# Shaping a nanobody interface against a Bacteroidia HPt domain

The target is an HPt domain-containing protein from Bacteroidia, and the sequence shown may be a single domain of it. Its binding site is mostly helical, with exposed hydrophobic side chains among polar and charged ones.

Target sequence: MEKENYPLDLGYLDDVAGGDIEFKKELVKIFLQQVPVFIENMKKFQVEKDLENLAKEAHTAKSSVLIFGMEETGANLKKIQLLAEENQTQQIPMLLEKSIRDMEEIILPLQHFMES

Starting nanobody (VHH): EVQLVESGGGLVQPGGSLRLSCAASGFSFDDYAMSWVRQAPGKGLEWIGRILPAGITKYNPSLESLVTISRDNSKNTLYLQMNSLRAEDTATYYCARETGPGSGGRAEPEYWGQGTTVTVSS

A model of the two together, with the target as the first chain:
């Protein structure tokens, strides 16, 4: 399965960086370091039923993925945040699984961007 | 309603330092990139820098050694620290909320405060 890739849309990142390739690479590097932590923490908080920290982590992850054009992922993370804050947990496992898959799938495309 | 209120301006001697604040309300502050822009009397706007939600900053290269932008998301407040001020730093300083992701790939000031004036003079 060598072609499991998230389609990159780096338009916002490009605009924020203003043509500064080293700044873009710095942002990508930081995001790549954050993704495993977001995933690990949200899984942990879901298992522990720690809805307060799940909502906080989903909110932070949402802000990060949106910089990289992941609009559907951001919307799903926002839904997780709101559902967790309202203690309405039935849809959270499905939304979290999709969000985690999206974040895992963007890793290789971004790593290839770093190398070009 | 989005509101941005700058404060901390005033008269300062050359070589002095000043910290400006921008109180934000009416939006989810920690979701947005914020920027500082200044306008000297009779001049155009000069971008100072931006700070992303996670605290990462990008500065105008000509000002990078003189300014520091920071934010406190728990207080909905943006800051601009300026050091070694000179007469040419006399300007009105504006904070701005930038457009968010999904705005057609544009990152630019969208909502502006009314500004706070800094005068550097003996």
């Amino acid at each position: 399965m060598e072609k499991e890739n998230y389609p990159l849309d780096l338009g916002y990142l490009d605009d924020v960086a203003g043509g500064d390739i080293e700044f873009k690479k710095e942002l990508v590097k930081i995001f790549l370091q954050q993704v495993p932590v977001f995933i690990e923490n949200m899984k942990k908080f879901q298992v522990e039923k720690d809805l307060e920290n799940l909502a906080k982590e989903a909110h932070t992850a949402k802000s990060s993925v949106l910089i990289f054009g992941m609009e559907e992922t951001g919307a799903n993370l926002k839904k997780i945040q709101l559902l967790a804050e309202e203690n309405q947990t039935q849809q959270i496992p499905m939304l979290l699984e999709k969000s985690i898959r999206d974040m895992e799938e963007i890793i290789l495309p971004l790593q290839h961007f770093m190398e070009s | 309603e989005v509101q941005l209120v700058e404060s901390g301006g005033g008269l300062v001697q050359p070589g002095g330092s000043l910290r400006l604040s921008c109180a934000a309300s009416g939006f989810s502050f920690d979701d947005y990139a914020m920027s500082w822009v200044r306008q000297a009397p009779g001049k155009g706007l000069e971008w100072i820098g931006r700070i992303l939600p996670a605290g990462i900053t990008k500065y105008n290269p000509s000002l990078e050694s003189l300014v520091t932008i920071s934010r406190d998301n728990s207080k909905n407040t943006l800051y601009l620290q300026m050091n070694s001020l000179r007469a040419e730093d006399t300007a009105t300083y504006y904070c701005a909320r930038e457009t968010g992701p999904g705005s057609g790939g544009r990152a630019e000031p969208e909502y502006w405060g009314q500004g706070t004036t800094v005068t550097v003079s003996s």

All structures and rankings here come from prediction, and no affinity has been measured.

At the start, the binder's CDR1 meets target His59 and Lys62. CDR2 covers the target's hydrophobic Val16, Phe23 and Leu27 and reaches its Asp20, while CDR3 lies against target Tyr12, Asp15, Val16 and Leu66. Each mutant is made from, and compared with, the best design so far, called the template.

## The loops around target Phe23 and Tyr12

The first mutant combines D31Q, K58F and A107N, and it ranks worse than the starting design. No reliable placement on the target is predicted. In the template, binder Asp31 and Lys58 form salt bridges with target Lys62 and Asp20, and binder Ala107 nestles against target Tyr12, Asp15 and Val16. Lost charge pairing or crowding at position 107 could be responsible.

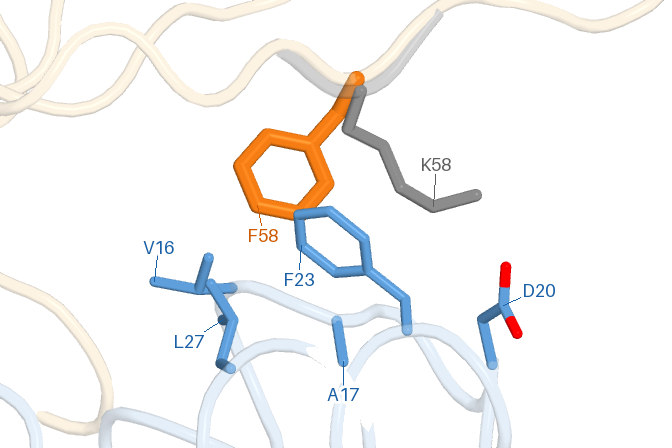
K58F overlaid on the template's pose, with the old side chain gray, the new one orange, and target residues including Asp20 and Phe23 blue. The close-ups each come from a single predicted structure, whose polar contacts are dashed; the text follows the consensus of the predictions, so the two can differ.

L52R, T57A and G100R together also rank worse, leaving the binding mode uncertain. Binder Leu52 normally rests on target Val16 and Leu27, whereas binder Thr57 and Gly100 only graze the surface. Arginine at 52 would push a charge into a hydrophobic patch, a plausible cause that this mutant does not isolate.

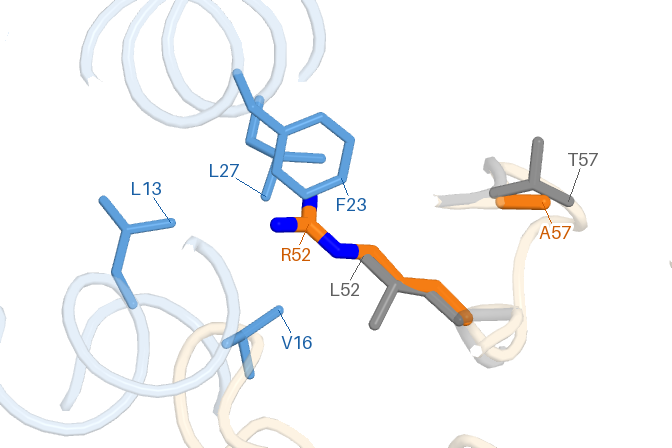
L52R and T57A overlaid on the template's pose, near target Val16, Phe23 and Leu27.

With P101W and G105N in CDR3, the ranking is about unchanged, so the template stays. Binder Trp101 keeps proline's contacts with target Tyr12 and Leu66 and extends to Gly69 and Glu71, while binder Asn105 remains peripheral. Covering more surface brings no evident gain here.

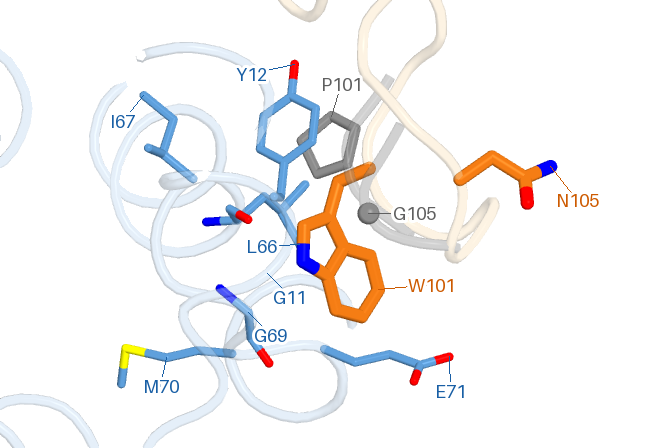
P101W and G105N beside target Tyr12, Leu66, Gly69 and Glu71.

The pair K58H and T99S ranks better and becomes the template. Binder His58 stays on target Phe23 but gives up the salt bridge to Asp20, and binder Ser99 loses threonine's faint contact with target Tyr12. Elsewhere, binder Asp31 gains a salt bridge to target Lys78. Histidine's ring may suit its aromatic neighbour, although either replacement could account for the gain.

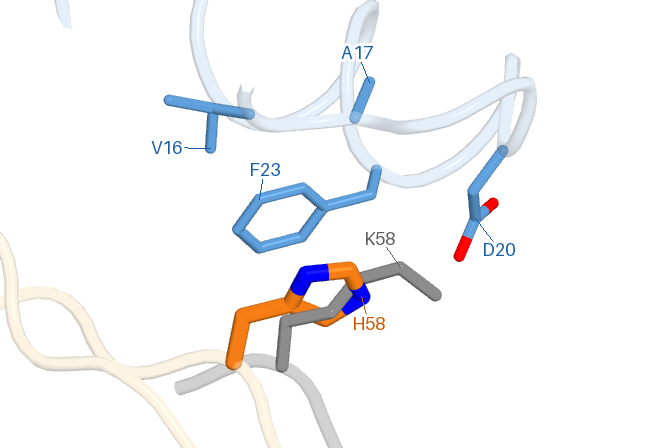
K58H among target Val16, Ala17, Asp20 and Phe23.

## CDR1 and CDR2, from target Val16 to His59

A mutant carrying A33L, R50Y and A54D ranks far worse, with no dependable model of the complex. The template's Arg50 lies against target Val16 and donates a hydrogen bond to its backbone, a geometry tyrosine may be unable to copy. The binder alanines make only glancing contacts, but enlarging them could also contribute.

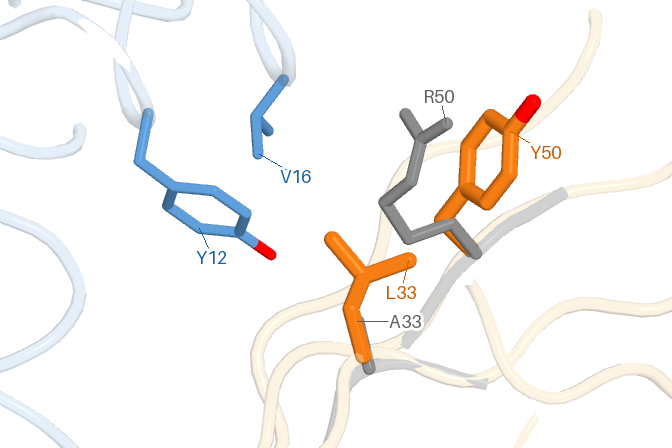
R50Y and A33L overlaid on the template's pose, by target Tyr12 and Val16.

D30Q, L52W and H58I likewise give a mutant that ranks far worse, and its position on the target is unresolved. In the template, binder Asp30 hydrogen-bonds to target His59, binder Leu52 fits among target Val16, Leu27 and Ile67, and binder His58 meets target Phe23. Tryptophan may be too bulky for the leucine's space, though every replacement here alters a contact residue.

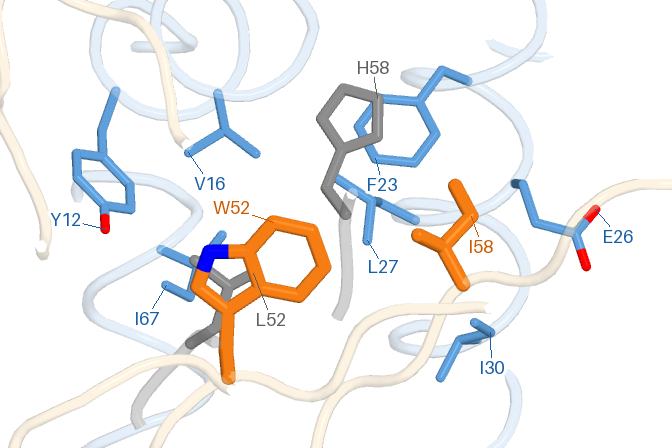
L52W and H58I near target Val16, Phe23, Leu27 and Ile67.

Combining T57M with H58A ranks worse. Binder Met57 skims target Phe23 just as threonine does, but binder Ala58 makes no lasting contact. Losing the histidine ring against Phe23 is the likeliest explanation, since a methyl group has little reach.

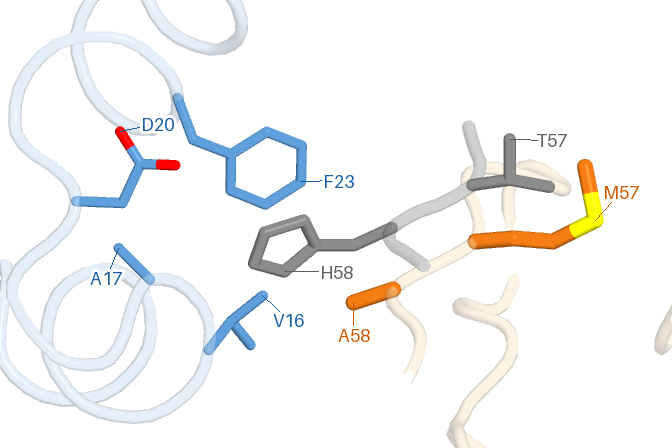
H58A and T57M beside target Asp20 and Phe23.

Next come S28E, D30H and P53L, which rank worse. Binder His30 preserves the hydrogen bond to target His59, and binder Leu53 gains packing against target Ser63 and Ile67. Binder Asp31 and Ala107 also pick up contacts. However, binder Leu52 loses target Ile67, and binder Glu28 finds no steady partner. The new leucine may be displacing its neighbour, but the contacts give no clear explanation.

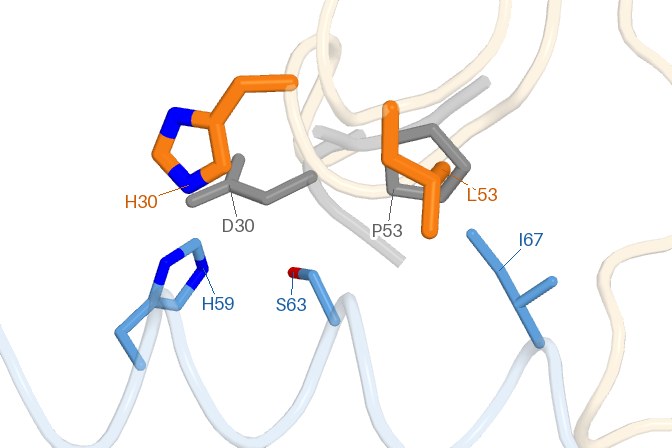
D30H and P53L with target His59, Ser63 and Ile67.

## CDR3 and CDR1 around target Tyr12 and Leu66

The CDR3 mutant with P101R and G105I ranks far worse and cannot be placed with confidence. The template's Pro101 sits against target Tyr12 and Leu66, and its Gly105 brushes that same tyrosine. Proline restricts a backbone while glycine permits unusual turns, so the loop may change shape. Since tryptophan and asparagine are tolerated here, arginine's charge or isoleucine's branching is a better suspect than the mere loss of the old residues.

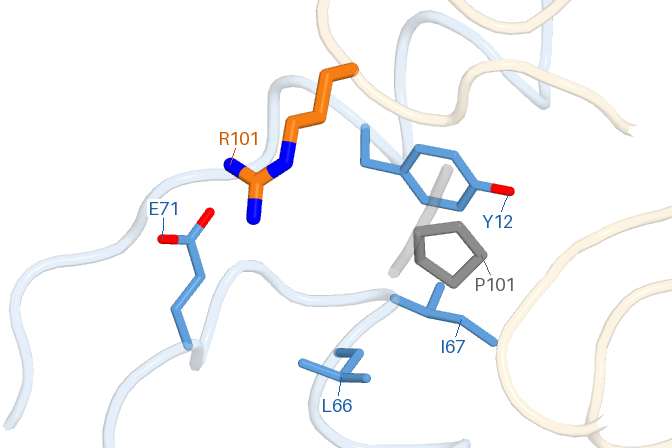
P101R overlaid on the template's pose, near target Tyr12, Leu66 and Glu71.

D30I with P101I also ranks far worse, again without a trustworthy bound structure. Isoleucine's side chain cannot reproduce the hydrogen bond from binder Asp30 to target His59. At binder position 101, its shape may fit target Tyr12 and Leu66 poorly despite being hydrophobic. The effects cannot be separated.

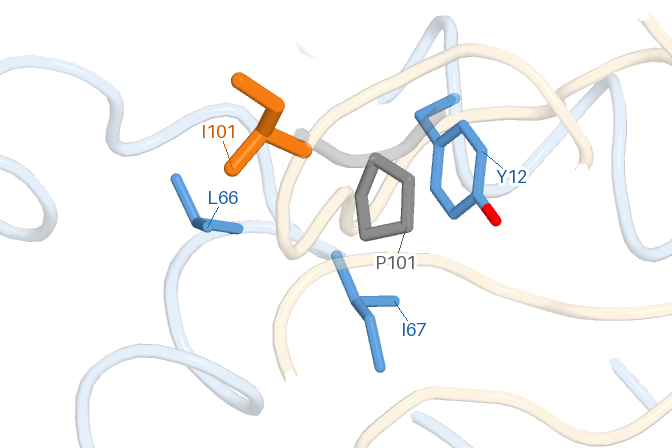
P101I overlaid on the template's pose, beside target Tyr12, Leu66 and Ile67.

Pairing A33L with G102E ranks better, and both replacements enter the template. Where alanine only grazes target Tyr12, binder Leu33 presses on target Val16, and binder Glu102 comes lightly against target Glu71. The backbone of binder Ser99 now hydrogen-bonds to target Tyr12, while binder His58 and Ala107 gain packing on target Asp20 and Tyr12, respectively. In exchange, binder Leu52 lets go of target Val16, and binder Asp31 of target Lys78.

Leucine plausibly fills spare room over the hydrophobic surface. Its presence here suggests that the earlier A33L mutant suffers from R50Y, A54D or the combination.

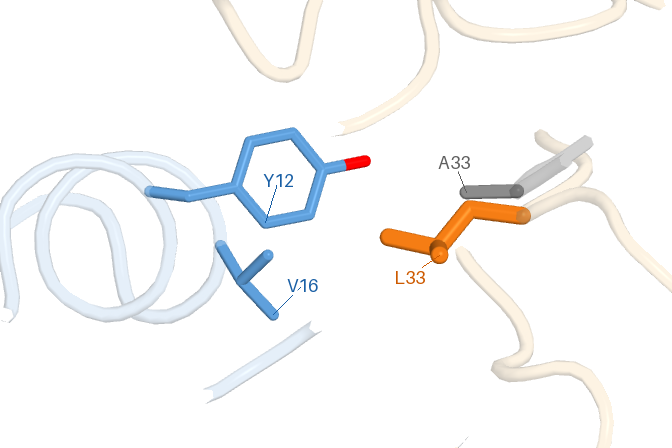
A33L next to target Tyr12 and Val16.

## Target His59, Asp15 and the hydrophobic patch

With D30Y and T57V, the design ranks worse. Binder Tyr30 leans on target His59 without aspartate's hydrogen bond, and binder Val57 remains at the fringe of target Phe23. The lost polar contact may outweigh a new hydrogen bond from binder Arg50 to the backbone of target Asp15.

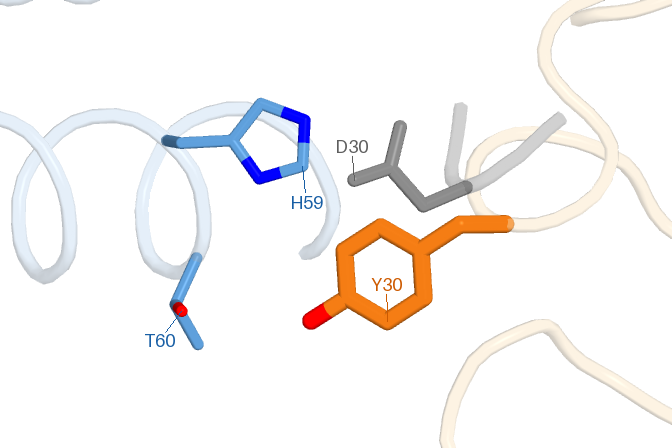
D30Y beside target His59 and Thr60.

The combination of L33V, G100S and R106M ranks far worse. The shorter binder Val33 no longer packs against target Val16, although binder Leu52 regains that contact. Binder Arg106 lies along target Asp15 and forms a salt bridge with it, whereas methionine offers only a backbone hydrogen bond. Binder position 100 remains marginal, so the lost packing and charge pairing are the probable causes.

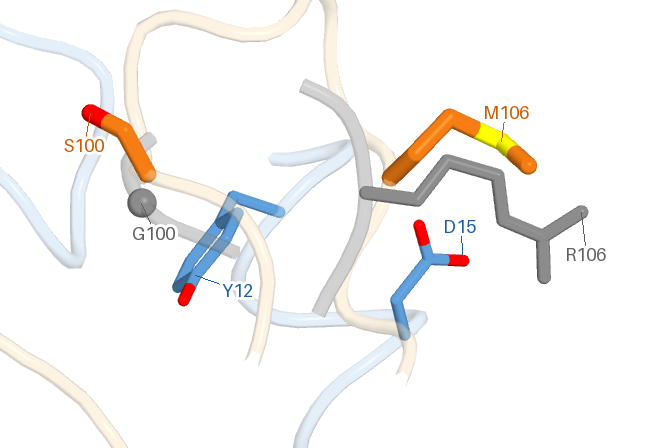
R106M and G100S with target Tyr12 and Asp15.

For D30S with I56L, the ranking is far worse too. Binder Ser30 still hydrogen-bonds to target His59, and binder Leu56 touches target Phe23, Leu27 and Ile30 just as isoleucine does. The visible loss is between binder Leu52 and target Leu27. Altered branching at 56 might disturb that packing, but the contacts hardly explain so large a drop.

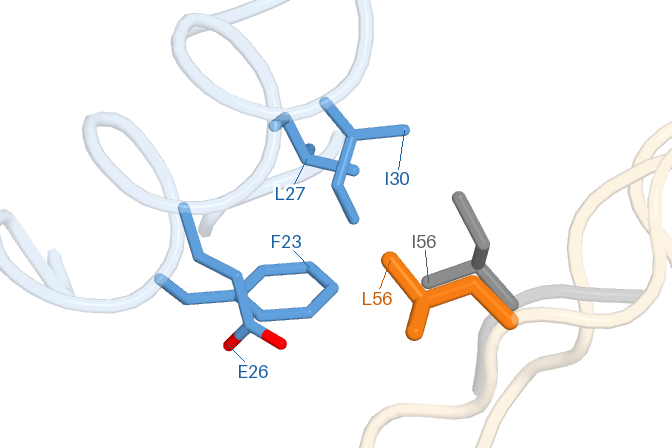
I56L against target Phe23, Leu27 and Ile30.

## From target Ser63 and Lys62 across to Asp20

A54L, G100P and S103D together rank better and are carried forward. Binder Leu54 reaches target Thr60 and Ser63, where alanine has no stable contact, and binder Leu33 adds packing on target Tyr12. Binder Pro100 only skims that tyrosine but may stiffen CDR3. Binder Asp103 sits near the like-charged target Glu71, which is normally unfavorable. The added packing may outweigh this, though no single replacement can take the credit.

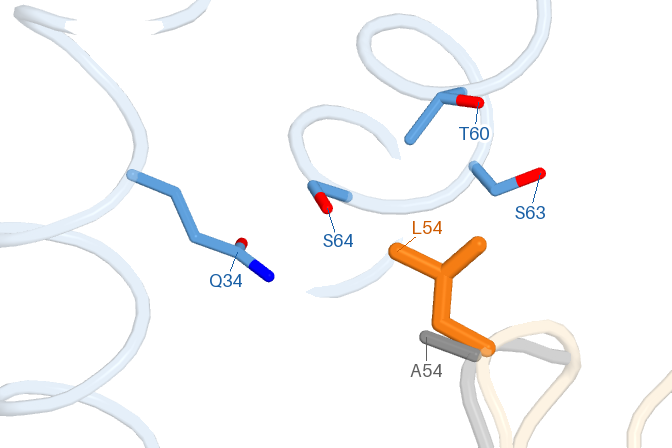
A54L near target Gln34, Thr60, Ser63 and Ser64.

Adding D31T and S99L to this template ranks far worse and yields no convincing docked arrangement. Threonine lacks the charge for binder Asp31's salt bridge to target Lys62. Binder Ser99 bonds to target Tyr12 through its backbone, which leucine could do in principle, but a larger side chain may shift the loop.

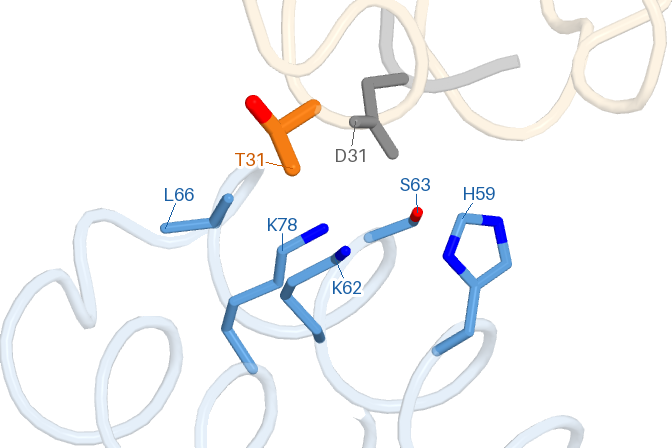
D31T among target His59, Lys62 and Lys78.

R50L plus S99Y ranks far worse as well, with the binder's orientation in doubt. Leucine's side chain cannot donate binder Arg50's hydrogen bond to the backbone of target Val16, and tyrosine at 99 may crowd CDR3 near target Tyr12. Both mutants lacking Arg50 fare badly, although each carries other changes.

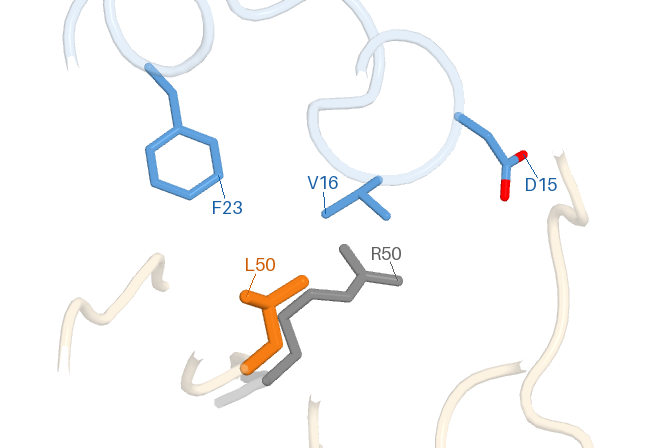
R50L beside target Asp15, Val16 and Phe23.

The mutant with L33I and H58N ranks far worse. Binder Ile33 keeps target Tyr12 but loses Val16. The template's His58 by now contacts target Ala17, Asp20 and Phe23 and hydrogen-bonds to Asp20, while asparagine retains only Phe23. Binder Leu54 also loses target Ser63, though binder Leu52 gains target Ile67. Chemically similar side chains seem to fill this surface less completely.

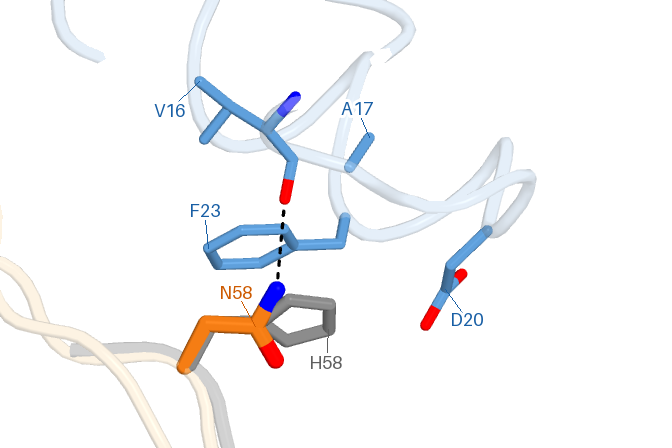
H58N with target Val16, Ala17, Asp20 and Phe23.

## The whole interface

The best design is the last template, carrying A33L, A54L, K58H, T99S, G100P, G102E and S103D. It ranks far better than the start, and its interface is predicted with confidence.

Final nanobody: EVQLVESGGGLVQPGGSLRLSCAASGFSFDDYLMSWVRQAPGKGLEWIGRILPLGITHYNPSLESLVTISRDNSKNTLYLQMNSLRAEDTATYYCARESPPEDGGRAEPEYWGQGTTVTVSS

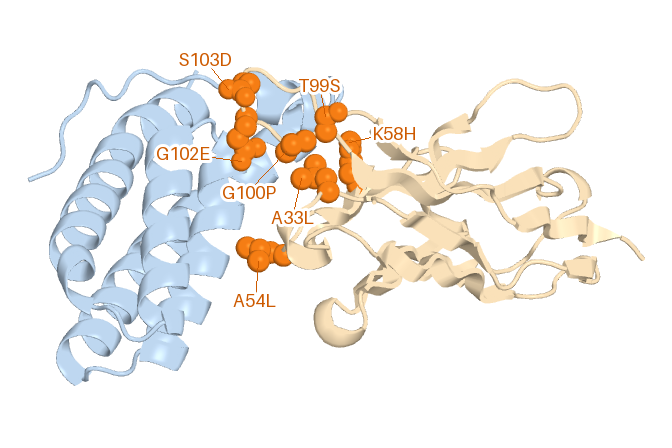
The final complex, with the target pale blue, the binder pale orange, and side chains that differ from the start as orange spheres.

The predictions favor closely fitted aliphatic side chains over the target's hydrophobic patch: binder Leu33 on target Tyr12 and Val16, binder Leu52 on target Val16 and Leu27, and binder Ile56 on target Phe23, Leu27 and Ile30. Binder Leu54 extends this surface to target Thr60 and Ser63, and binder His58 supplies a polar ring between target Phe23 and Asp20. In CDR3, the favored designs keep small residues at 99 and 107 near target Tyr12, with proline at 101, where tryptophan is also tolerated.

They also favor specific polar partners: binder Asp31 for target Lys62, binder Arg50 for the backbone of target Val16, and binder Arg106 for target Asp15. Binder Asp30 looks worth keeping, since every mutant replacing it ranks lower, although it is not among the main final contacts.

Because replacements always come in groups, the warnings are inferences. The predictions argue against removing those polar partners, putting charge or great bulk at binder position 52, shrinking 58, enlarging 99, or placing arginine or isoleucine at 101. Even swaps among leucine, isoleucine and valine at 33 or 56 deserve caution, as this target appears to select for shape as well as hydrophobicity.